The site on this IS200/IS605 family transposase poses a mixed chemical problem: it offers the polar backbone of a β-strand, a spread of aromatic and aliphatic side chains, and several acidic groups, and an 88-residue minibinder has to meet them with a single fold. The structures here are all modeled, so read every effect on binding as a prediction rather than a measurement.

The target sequence is: MGHSLANIYIHLIFSTKDRRPWLDDTFRPNLHAYMASVLNLKDCHLILINSIEDHVHILFRLSRTTSLADAVEDVKKSSSQWIKRQSPEHSKFAWQPGYGAFSVSESNMLAVKAYIQNQREHHRTKSFEEEFCAFLKKNHIDYDPKYLWS

The starting binder is: SDYNLFILDFDGKEFVLAEDEEGRLSLYKAPNPKDFDLSDFEETSDYIADLELGEPVIIEVDGIRYRATAVPSPYPLFPGQLTIERLN

In silico complex, binder last:
């Protein structure tokens, strides 16, 4: 079945350390442009970036010459240094270690784009996430807040 | 493809939750994140366990014990996502 030539689309999610609201509205568009340039240099074709104050969503086509881990490491490391330079208040900025990523089929691309574009709307439903996590009871936030609910 | 994938980088490891066409959930670990190939994950990843949505499983990877749980994805069109807690 030679699917080694198929496009690999990734919806990448990572957050600021301890979910602190470090990502100011004032620099966020420039942050997105910077992250896009880093990904493009790794031949990872950017499709969409959005963020709110404490986490980032990136939809991109993964390069055949770069592992997911390498692409994420470069974006997080470079953008961390960029953010620290924006103001003295950001000098101690850090991303949370780790990340989550979904593989995205061609047929789901429109739905994922819509989800990413509406991040502020999704965060107005925080009570829904809290009820959903309580319904699951066991695992949602106990030791590692890395999972992003939107 | 035959699988929907969720990849979690946690505790220096890349875990892969895979959902097959029948909705069955399997957990894998990439042996080397830098060499991991998502298009060939079954051949380049180490199988760990089958999971049921919402049911925690204790696993051991490289002598470290974890509690892993597949939980619902924020997308209605995707499989679950993975939560992992280090135990030791």
């Amino acid at each position: 079945m030679g699917h080694s030539l198929a496009n690999i689309y990734i919806h990448l999610i990572f957050s600021t350390k301890d979910r602190r609201p470090w990502l100011d509205d004032t620099f966020r568009p420039n942050l997105h442009a910077y992250m896009a340039s880093v990904l493009n240099l790794k031949d990872c074709h950017l499709i969409l970036i959005n963020s709110i104050e404490d986490h980032v969503h990136i939809l991109f086509r993964l390069s055949r010459t770069t592992s997911l881990a390498d692409a994420v490491e470069d974006v997080k490391k470079s953008s961390s240094q960029w953010i620290k330079r924006q103001s003295p208040e950001h000098s101690k900025f850090a991303w949370q270690p780790g990340y989550g990523a979904f593989s995205v089929s061609e047929s789901n691309m429109l739905a994922v784009k819509a989800y990413i574009q509406n991040q502020r709307e999704h965060h107005r439903t925080k009570s829904f996430e809290e009820e959903f996590c309580a319904f699951l009871k066991k695992n949602h936030i106990d030791y590692d807040p890395k999972y992003l609910w939107s | 493809s035959d699988y929907n994938l969720f990849i979690l980088d946690f505790d220096g490891k890349e875990f892969v939750l895979a959902e097959d066409e029948e909705g069955r959930l399997s957990l894998y670990k990439a042996p080397n994140p830098k060499d991991f190939d998502l298009s060939d994950f079954e051949e380049t990843s180490d199988y760990i366990a089958d999971l049921e949505l919402g049911e925690p499983v204790i696993i051991e990877v490289d002598g470290i014990r974890y509690r892993a749980t597949a939980v619902p994805s924020p997308y209605p069109l995707f499989p679950g996502q993975l939560t992992i807690e280090r135990l030791n």

At the start, binder Leu5, Ile7 and Asp9 pair backbone to backbone with target Ser103, Ala101 and Tyr99. Binder Lys34 forms salt bridges with target Asp70 and Glu73, and the binder loop after strand 6 lies against target Phe102 and the helix bearing Tyr115. Every swap is made in the incumbent, the best binder so far.

The first design is R67M+Y75L+Q81N. In the loop, binder Tyr75 hydrogen-bonds to target His11 and lies against Phe102 and Tyr115; binder Gln81 also meets Phe102, while Arg67 has no steady partner. The result is a poorer predicted binder. The pose shifts, Leu75 keeps only target Tyr115, and Asn81 scarcely reaches Phe102, so the smaller side chains probably cover this aromatic surface less well.

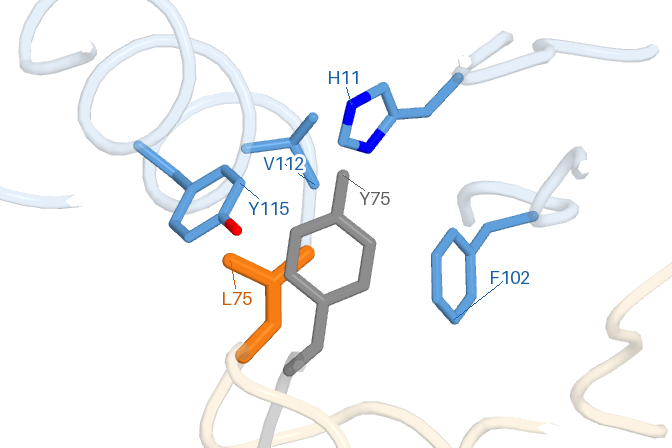
Y75L, with the old side chain gray, the new one orange, and target His11, Phe102, Val112 and Tyr115 blue. These views use one predicted model apiece and draw its polar contacts as dashes; the text follows the consensus of the predictions, so the two can differ.

In P33L+V71T+S73Y, binder Val71 on strand 6 starts against target Leu136, while loop residues Pro33 and Ser73 only graze the target. The combination is predicted to be very damaging. Leu33 gains target Ala69 and Tyr73 gains Phe102, but the binder moves and Thr71 has no lasting contact. A hydroxyl may suit that greasy spot badly, or the added bulk may displace the loop.

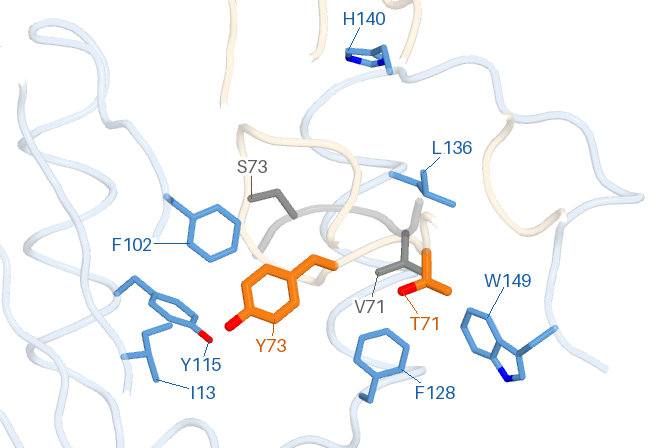
S73Y and V71T near target Phe102, Tyr115 and Leu136.

F6L+I7L+D9K alters the binder's pairing strand, where Phe6 covers target Gly100 to Phe102, Ile7 touches target Leu68 and Ala101, and Asp9 touches target Gly98 and Tyr99. This is a far poorer predicted binder. It cannot be placed with confidence, which suggests that the pairing depends on side chains as well as backbone.

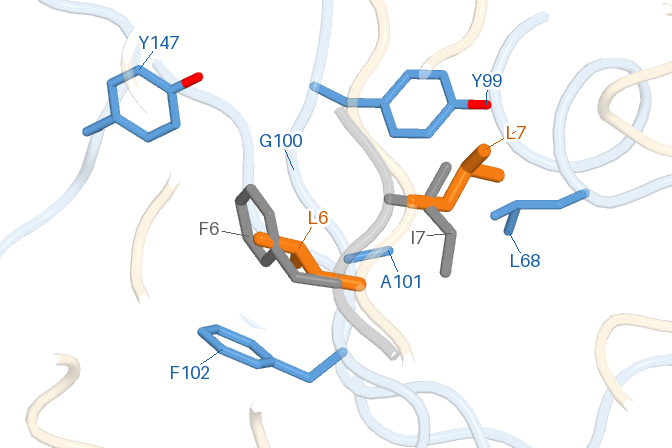
F6L and I7L overlaid on the earlier pose, beside target Leu68, Ala101 and Phe102.

F6P+E14Q+E85V replaces binder Phe6 along with Glu14, which hydrogen-bonds from strand 2 to target Tyr99, and Glu85, which has no regular contact. The swaps are predicted to be severely damaging, and no reliable complex emerges. Proline lacks an amide hydrogen and fits strands badly, making it a plausible cause.

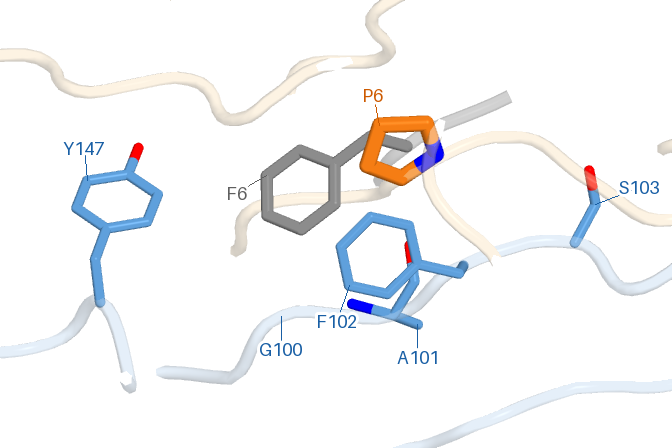
F6P overlaid on the earlier pose, with target Gly100 through Ser103.

With N4F+F6H+F36H, binder Phe6 changes alongside Asn4 and Phe36, which brush target Ser103 and Ser67 respectively. The design is a much poorer predicted binder, with no trustworthy placement. Histidine keeps a flat ring at position 6, but may be too small and polar to stand in for phenylalanine.

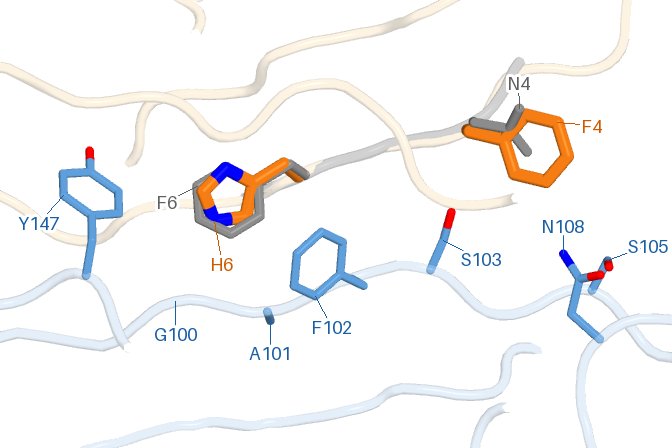
F6H and N4F on the earlier pose, near target Phe102, Ser103 and Asn108.

L5N+F10D changes two other residues of binder strand 1: Leu5, whose backbone bonds to target Ser103, and Phe10, which has no steady contact. It is predicted to be highly damaging, and the binding geometry becomes uncertain. Asparagine could make the same backbone bonds, so I suspect the polar replacements unsettle the strand itself.

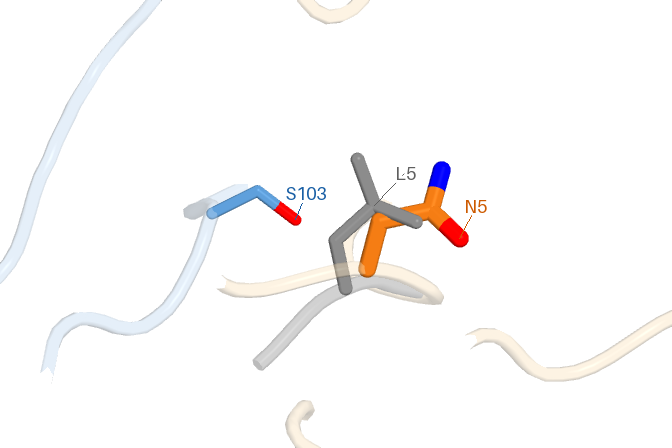
L5N superposed on the earlier pose, opposite target Ser103.

Next, F6M+E14V+I84R removes the binder's Phe6 ring and the Glu14 bond to target Tyr99, and puts a charge at Ile84, which skims target Tyr147. It is a far poorer predicted binder that finds no convincing pose. Methionine is greasy but lacks a flat face, although either companion swap could also be responsible.

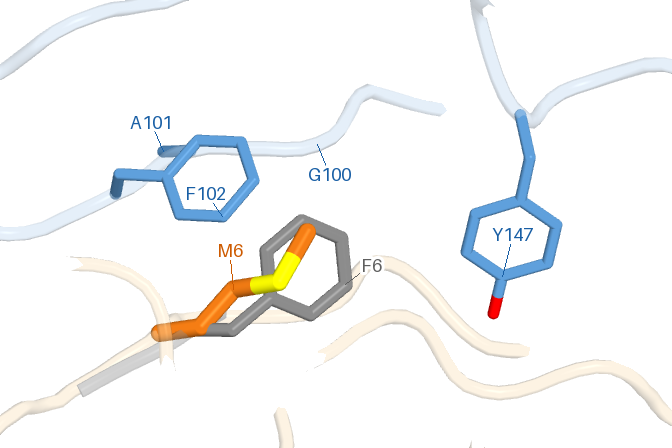
F6M on the earlier pose, among target Gly100, Ala101, Phe102 and Tyr147.

F6M+I7L involves only the binder neighbors that sit over target Ala101. Conservative as it looks, the pair is predicted to be very damaging, again without a dependable pose. Hydrophobicity alone seems insufficient here: the ring at 6, the strand-favoring β-branch at 7, or both appear to matter.

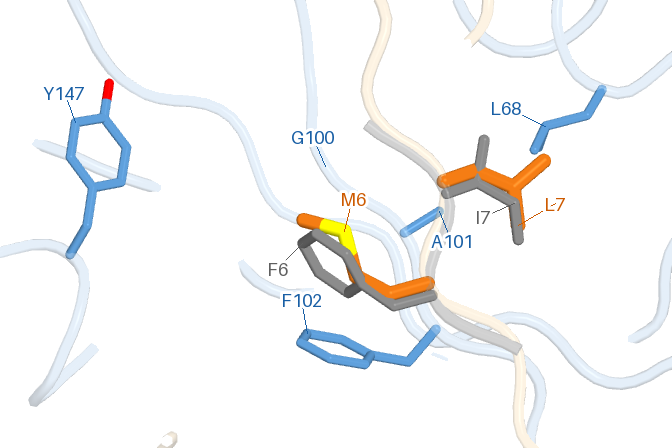
I7L and F6M beside target Leu68, Ala101 and Phe102.

E14V+P72F changes the binder glutamate that bonds to target Tyr99 and the strand 6 proline that rests on target Leu136. This too is a much poorer predicted binder. With no credible complex to inspect, I cannot separate the lost hydrogen bond from the bulk of the new ring.

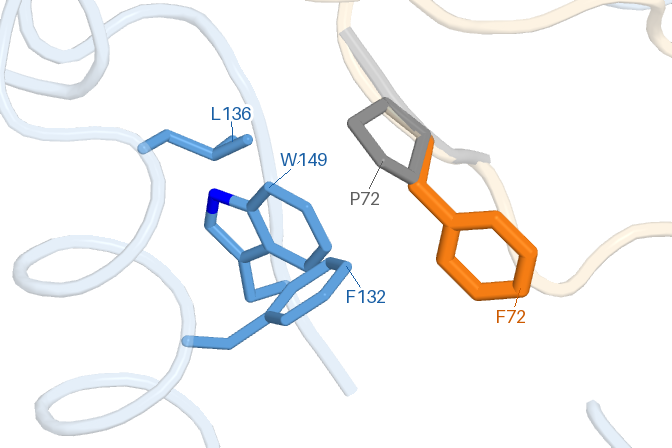
P72F laid onto the earlier pose, near target Phe132, Leu136 and Trp149.

D9G+P74R+L77H strips the side chain from binder Asp9, beside target Gly98 and Tyr99. In the binder loop it replaces Pro74, which rests on target Tyr115, and Leu77, which grazes target Asn108 and Ala111. The design is a better predicted binder and becomes the incumbent. In a shifted pose, Gly9 keeps the backbone bond to target Tyr99, Arg74 reaches target Phe128 and His77 settles on target Ala111. The binder's Lys34 salt bridges and Tyr75 hydrogen bond are lost, so the new packing presumably outweighs them.

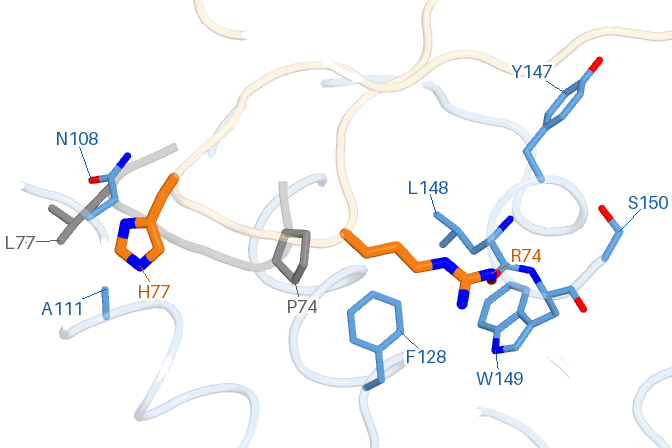
P74R and L77H with target Asn108, Ala111 and Phe128.

On that background comes F78H+T83V. Binder Phe78, in the loop, now touches target Phe102, while Thr83 on strand 7 has no stable partner. The pair is predicted to be advantageous and is carried forward. The pose moves again: His78 hydrogen-bonds to target His11 while contacting Phe102 and Val112, Val83 meets target Phe132, and binder Lys34 recovers its salt bridge to target Glu73. A polar ring beside a histidine and a methyl in place of a hydroxyl beside a phenylalanine both make sense, and either could supply the gain.

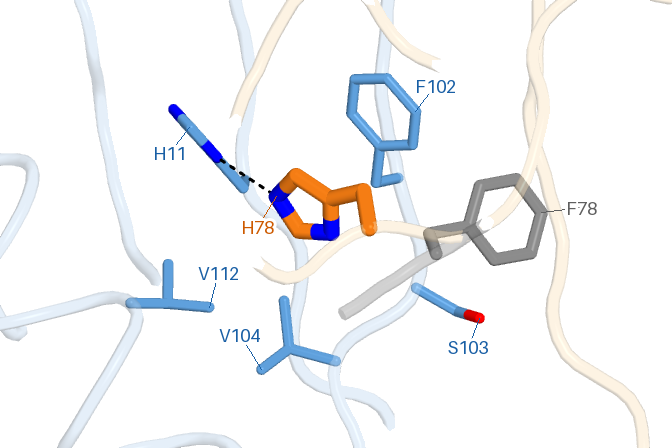
F78H, with the old binder laid onto the new pose, near target His11, Phe102 and Val112.

R74N+Q81P replaces binder Arg74, which by now forms a salt bridge with target Glu129 and lies along Phe132 and Trp149, and binder Gln81, which touches target Phe102 and Phe132. It is a poorer predicted binder. The binder resettles, with Asn74 bonding to target Glu131 and Pro81 against target Phe128 and Trp149. These contacts probably fail to repay the lost salt bridges, which include that of binder Lys34.

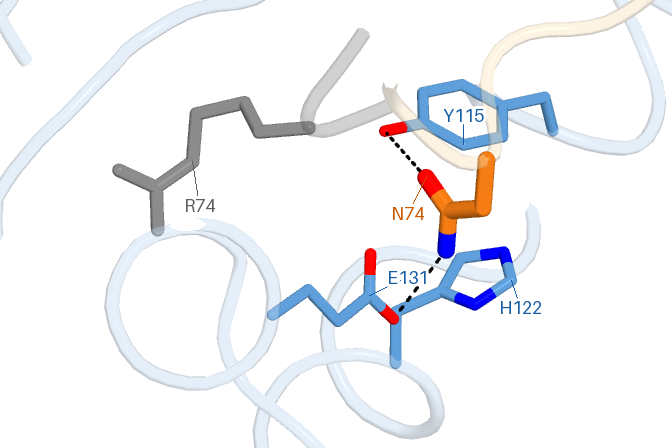
R74N, with the old binder laid onto the new pose, near target Tyr115, His122 and Glu131.

In L5A+F10W, the outgoing binder residues Leu5 and Phe10 lie against target Ser103 and Tyr147 respectively. The change is predicted to be damaging. Ala5 keeps the backbone bonds but loses the side-chain packing, and Trp10 still meets Tyr147. Binder Lys34 also lets go of target Ser67 and Glu73, so the cost may be spread across the interface.

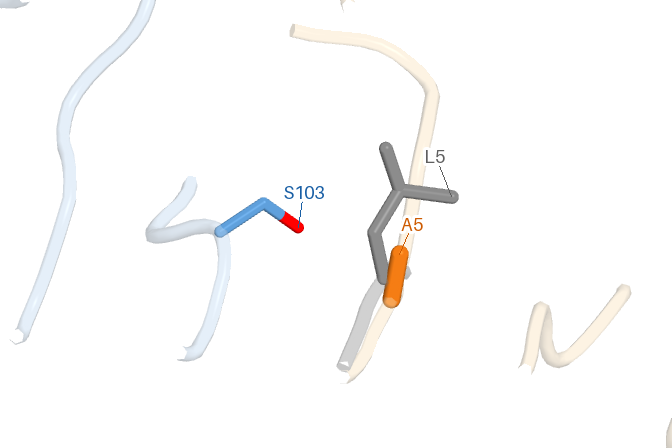
L5A opposite target Ser103.

F6L+E14V+Y75F revisits binder Phe6 and Glu14 along the target strand and takes the hydroxyl from binder Tyr75, now nestled among target Ile13, His57, Phe102, Tyr115 and Trp149. The outcome is a far poorer predicted binder. Leu6 retains only target Phe102, Val14 hardly reaches target Tyr99, and Phe75 lies instead against target Ala111, Val112 and Tyr115. The hydroxyl may help seat the ring, though all three positions give something up.

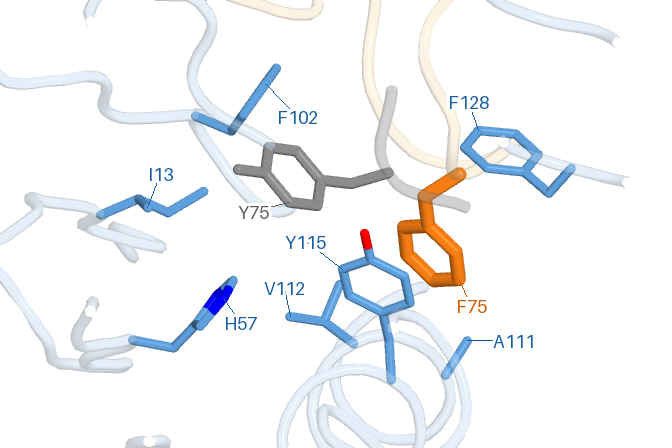
Y75F among target Ile13, His57, Phe102, Ala111 and Tyr115.

P76R+H77Y alters binder loop residues Pro76, on target Tyr115 and Phe128, and His77, which touches target Ala111 and bonds through its backbone to Asn108. The swaps are predicted to be tolerated, with essentially no change, and the incumbent stays. Both replacements preserve those contacts, and Tyr77 adds target Tyr115. These positions seem to accept different side chains that cover the same surface.

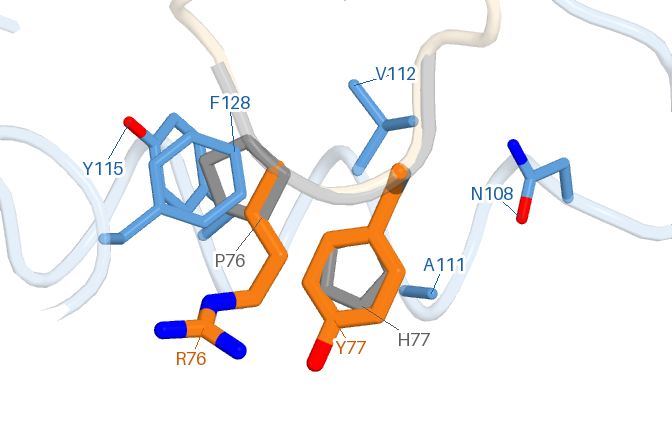
H77Y and P76R beside target Asn108, Ala111, Tyr115 and Phe128.

L5Y+Y75R+Q81H exchanges binder Leu5 at target Ser103, binder Tyr75 in its largely aromatic pocket, and binder Gln81 at target Phe102 and Phe132. This set is predicted to be strongly damaging. Tyr5 keeps leucine's contacts, and Arg75 hydrogen-bonds to target Tyr115 and the Trp149 backbone but leaves Ile13 and His57. His81 loses target Phe132. The new polar bonds probably cannot pay for lost packing and a charge in such surroundings.

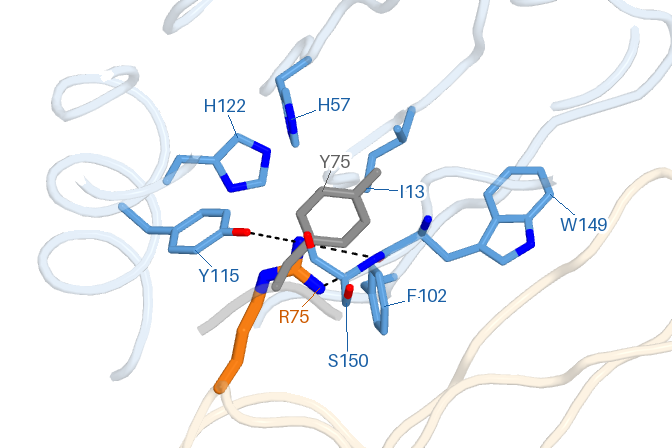
Y75R, with the old binder laid onto the new pose, among target Ile13, His57, Tyr115 and Trp149.

L38Y+T69L+V71Y enlarges three binder residues. Leu38, in a loop, skims target Ile8, Ile10 and Leu62; on strand 6, Thr69 meets target Ile141 and Val71 fits against target Phe132, Phe135 and Leu136. The design is a much poorer predicted binder. Tyr38 gains packing on target Leu62 and Leu68, but Leu69 loses target Ile141, and Tyr71 trades target Leu136 for Phe128. Together with the earlier threonine, this suggests that position 71 suits something both compact and nonpolar.

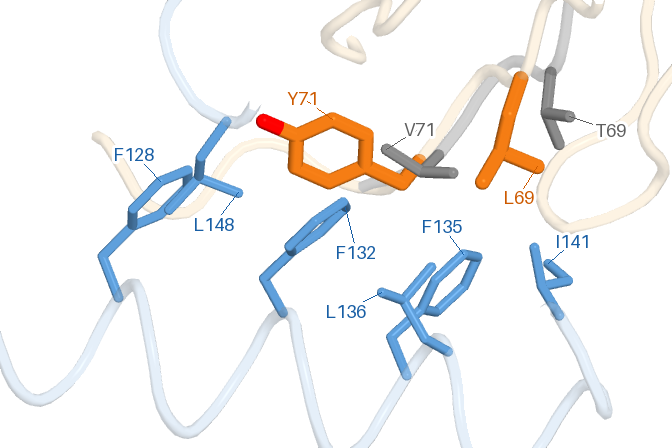
V71Y and T69L against target Phe132, Phe135, Leu136 and Ile141.

L5Y+L53W puts aromatics at binder Leu5, beside target Ser103, and binder Leu53, a loop residue just brushing target Phe135. The pair is predicted to be very damaging. Tyr5 holds the same contacts, Trp53 finds no steady partner, and binder Lys34 loses its hydrogen bond and salt bridge. The contacts do not explain so large a drop.

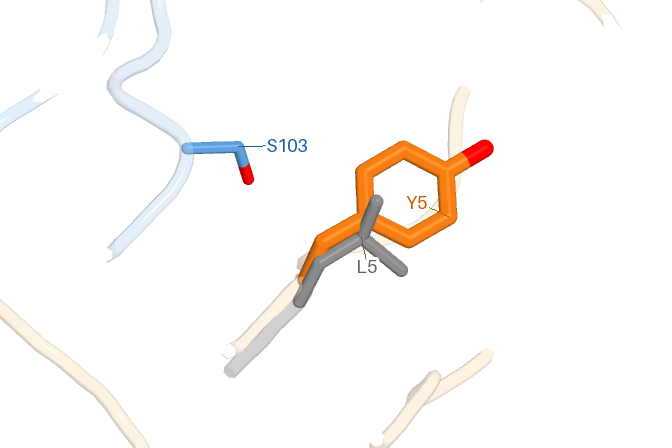
L5Y next to target Ser103.

E14W+P72K+P76Y removes the binder's Glu14 bond to target Tyr99 and two binder prolines, Pro72 on target Phe135 and Pro76 on target Tyr115 and Phe128. It is a far poorer predicted binder, and its placement is unresolved. Losing both prolines may loosen the loop, or tryptophan may fit badly at 14.

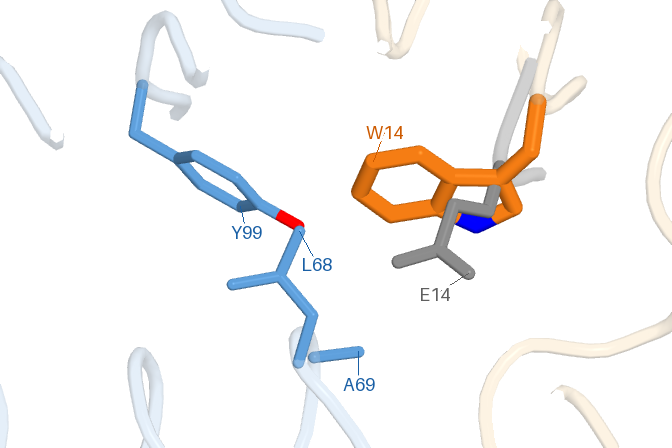
E14W near target Leu68, Ala69 and Tyr99.

The best design overall is therefore the incumbent carrying D9G+P74R+L77H+F78H+T83V, a far better predicted binder than the start, with a confidently modeled interface.

Its sequence is: SDYNLFILGFDGKEFVLAEDEEGRLSLYKAPNPKDFDLSDFEETSDYIADLELGEPVIIEVDGIRYRATAVPSRYPHHPGQLVIERLN

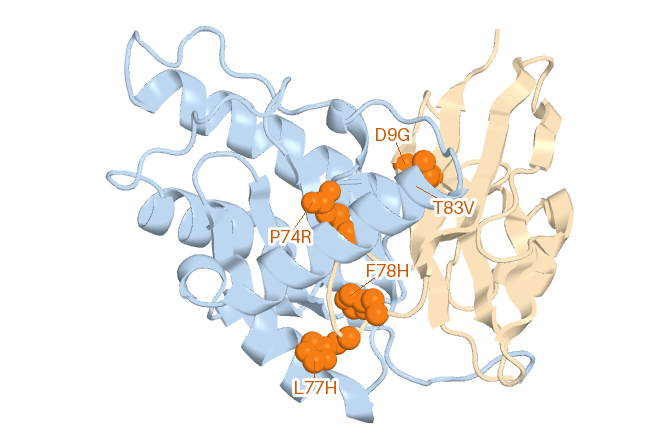
The whole final complex, with the target pale blue, the binder pale orange and side chains that differ from the start as orange spheres.

The predictions favor a binder that pairs a strand with target Tyr99 to Ser103 and covers the neighboring aromatics with a fitted loop. No swap was made alone, so each preference is an inference. On the binder's pairing strand they favor Leu5, a phenyl ring at 6 and β-branched Ile7, while position 9 can manage with backbone alone. Binder Glu14 supplies a hydrogen bond to target Tyr99, and binder Lys34 a positive charge for target Glu73. In the loop they favor arginine at 74 beside target Glu129, tyrosine at 75 in the pocket by target Phe102 and Tyr115, and histidine at 78 facing target His11, with more freedom at 76 and 77. Compact valines at binder 71 and 83, together with Gln81, suit the surface around target Phe132. The changes to avoid are replacing binder Phe6, Glu14 or Tyr75, even with close relatives, putting proline into strands 1 or 7, and adding bulk or polarity at 71, since every design that does so is a poorer predicted binder.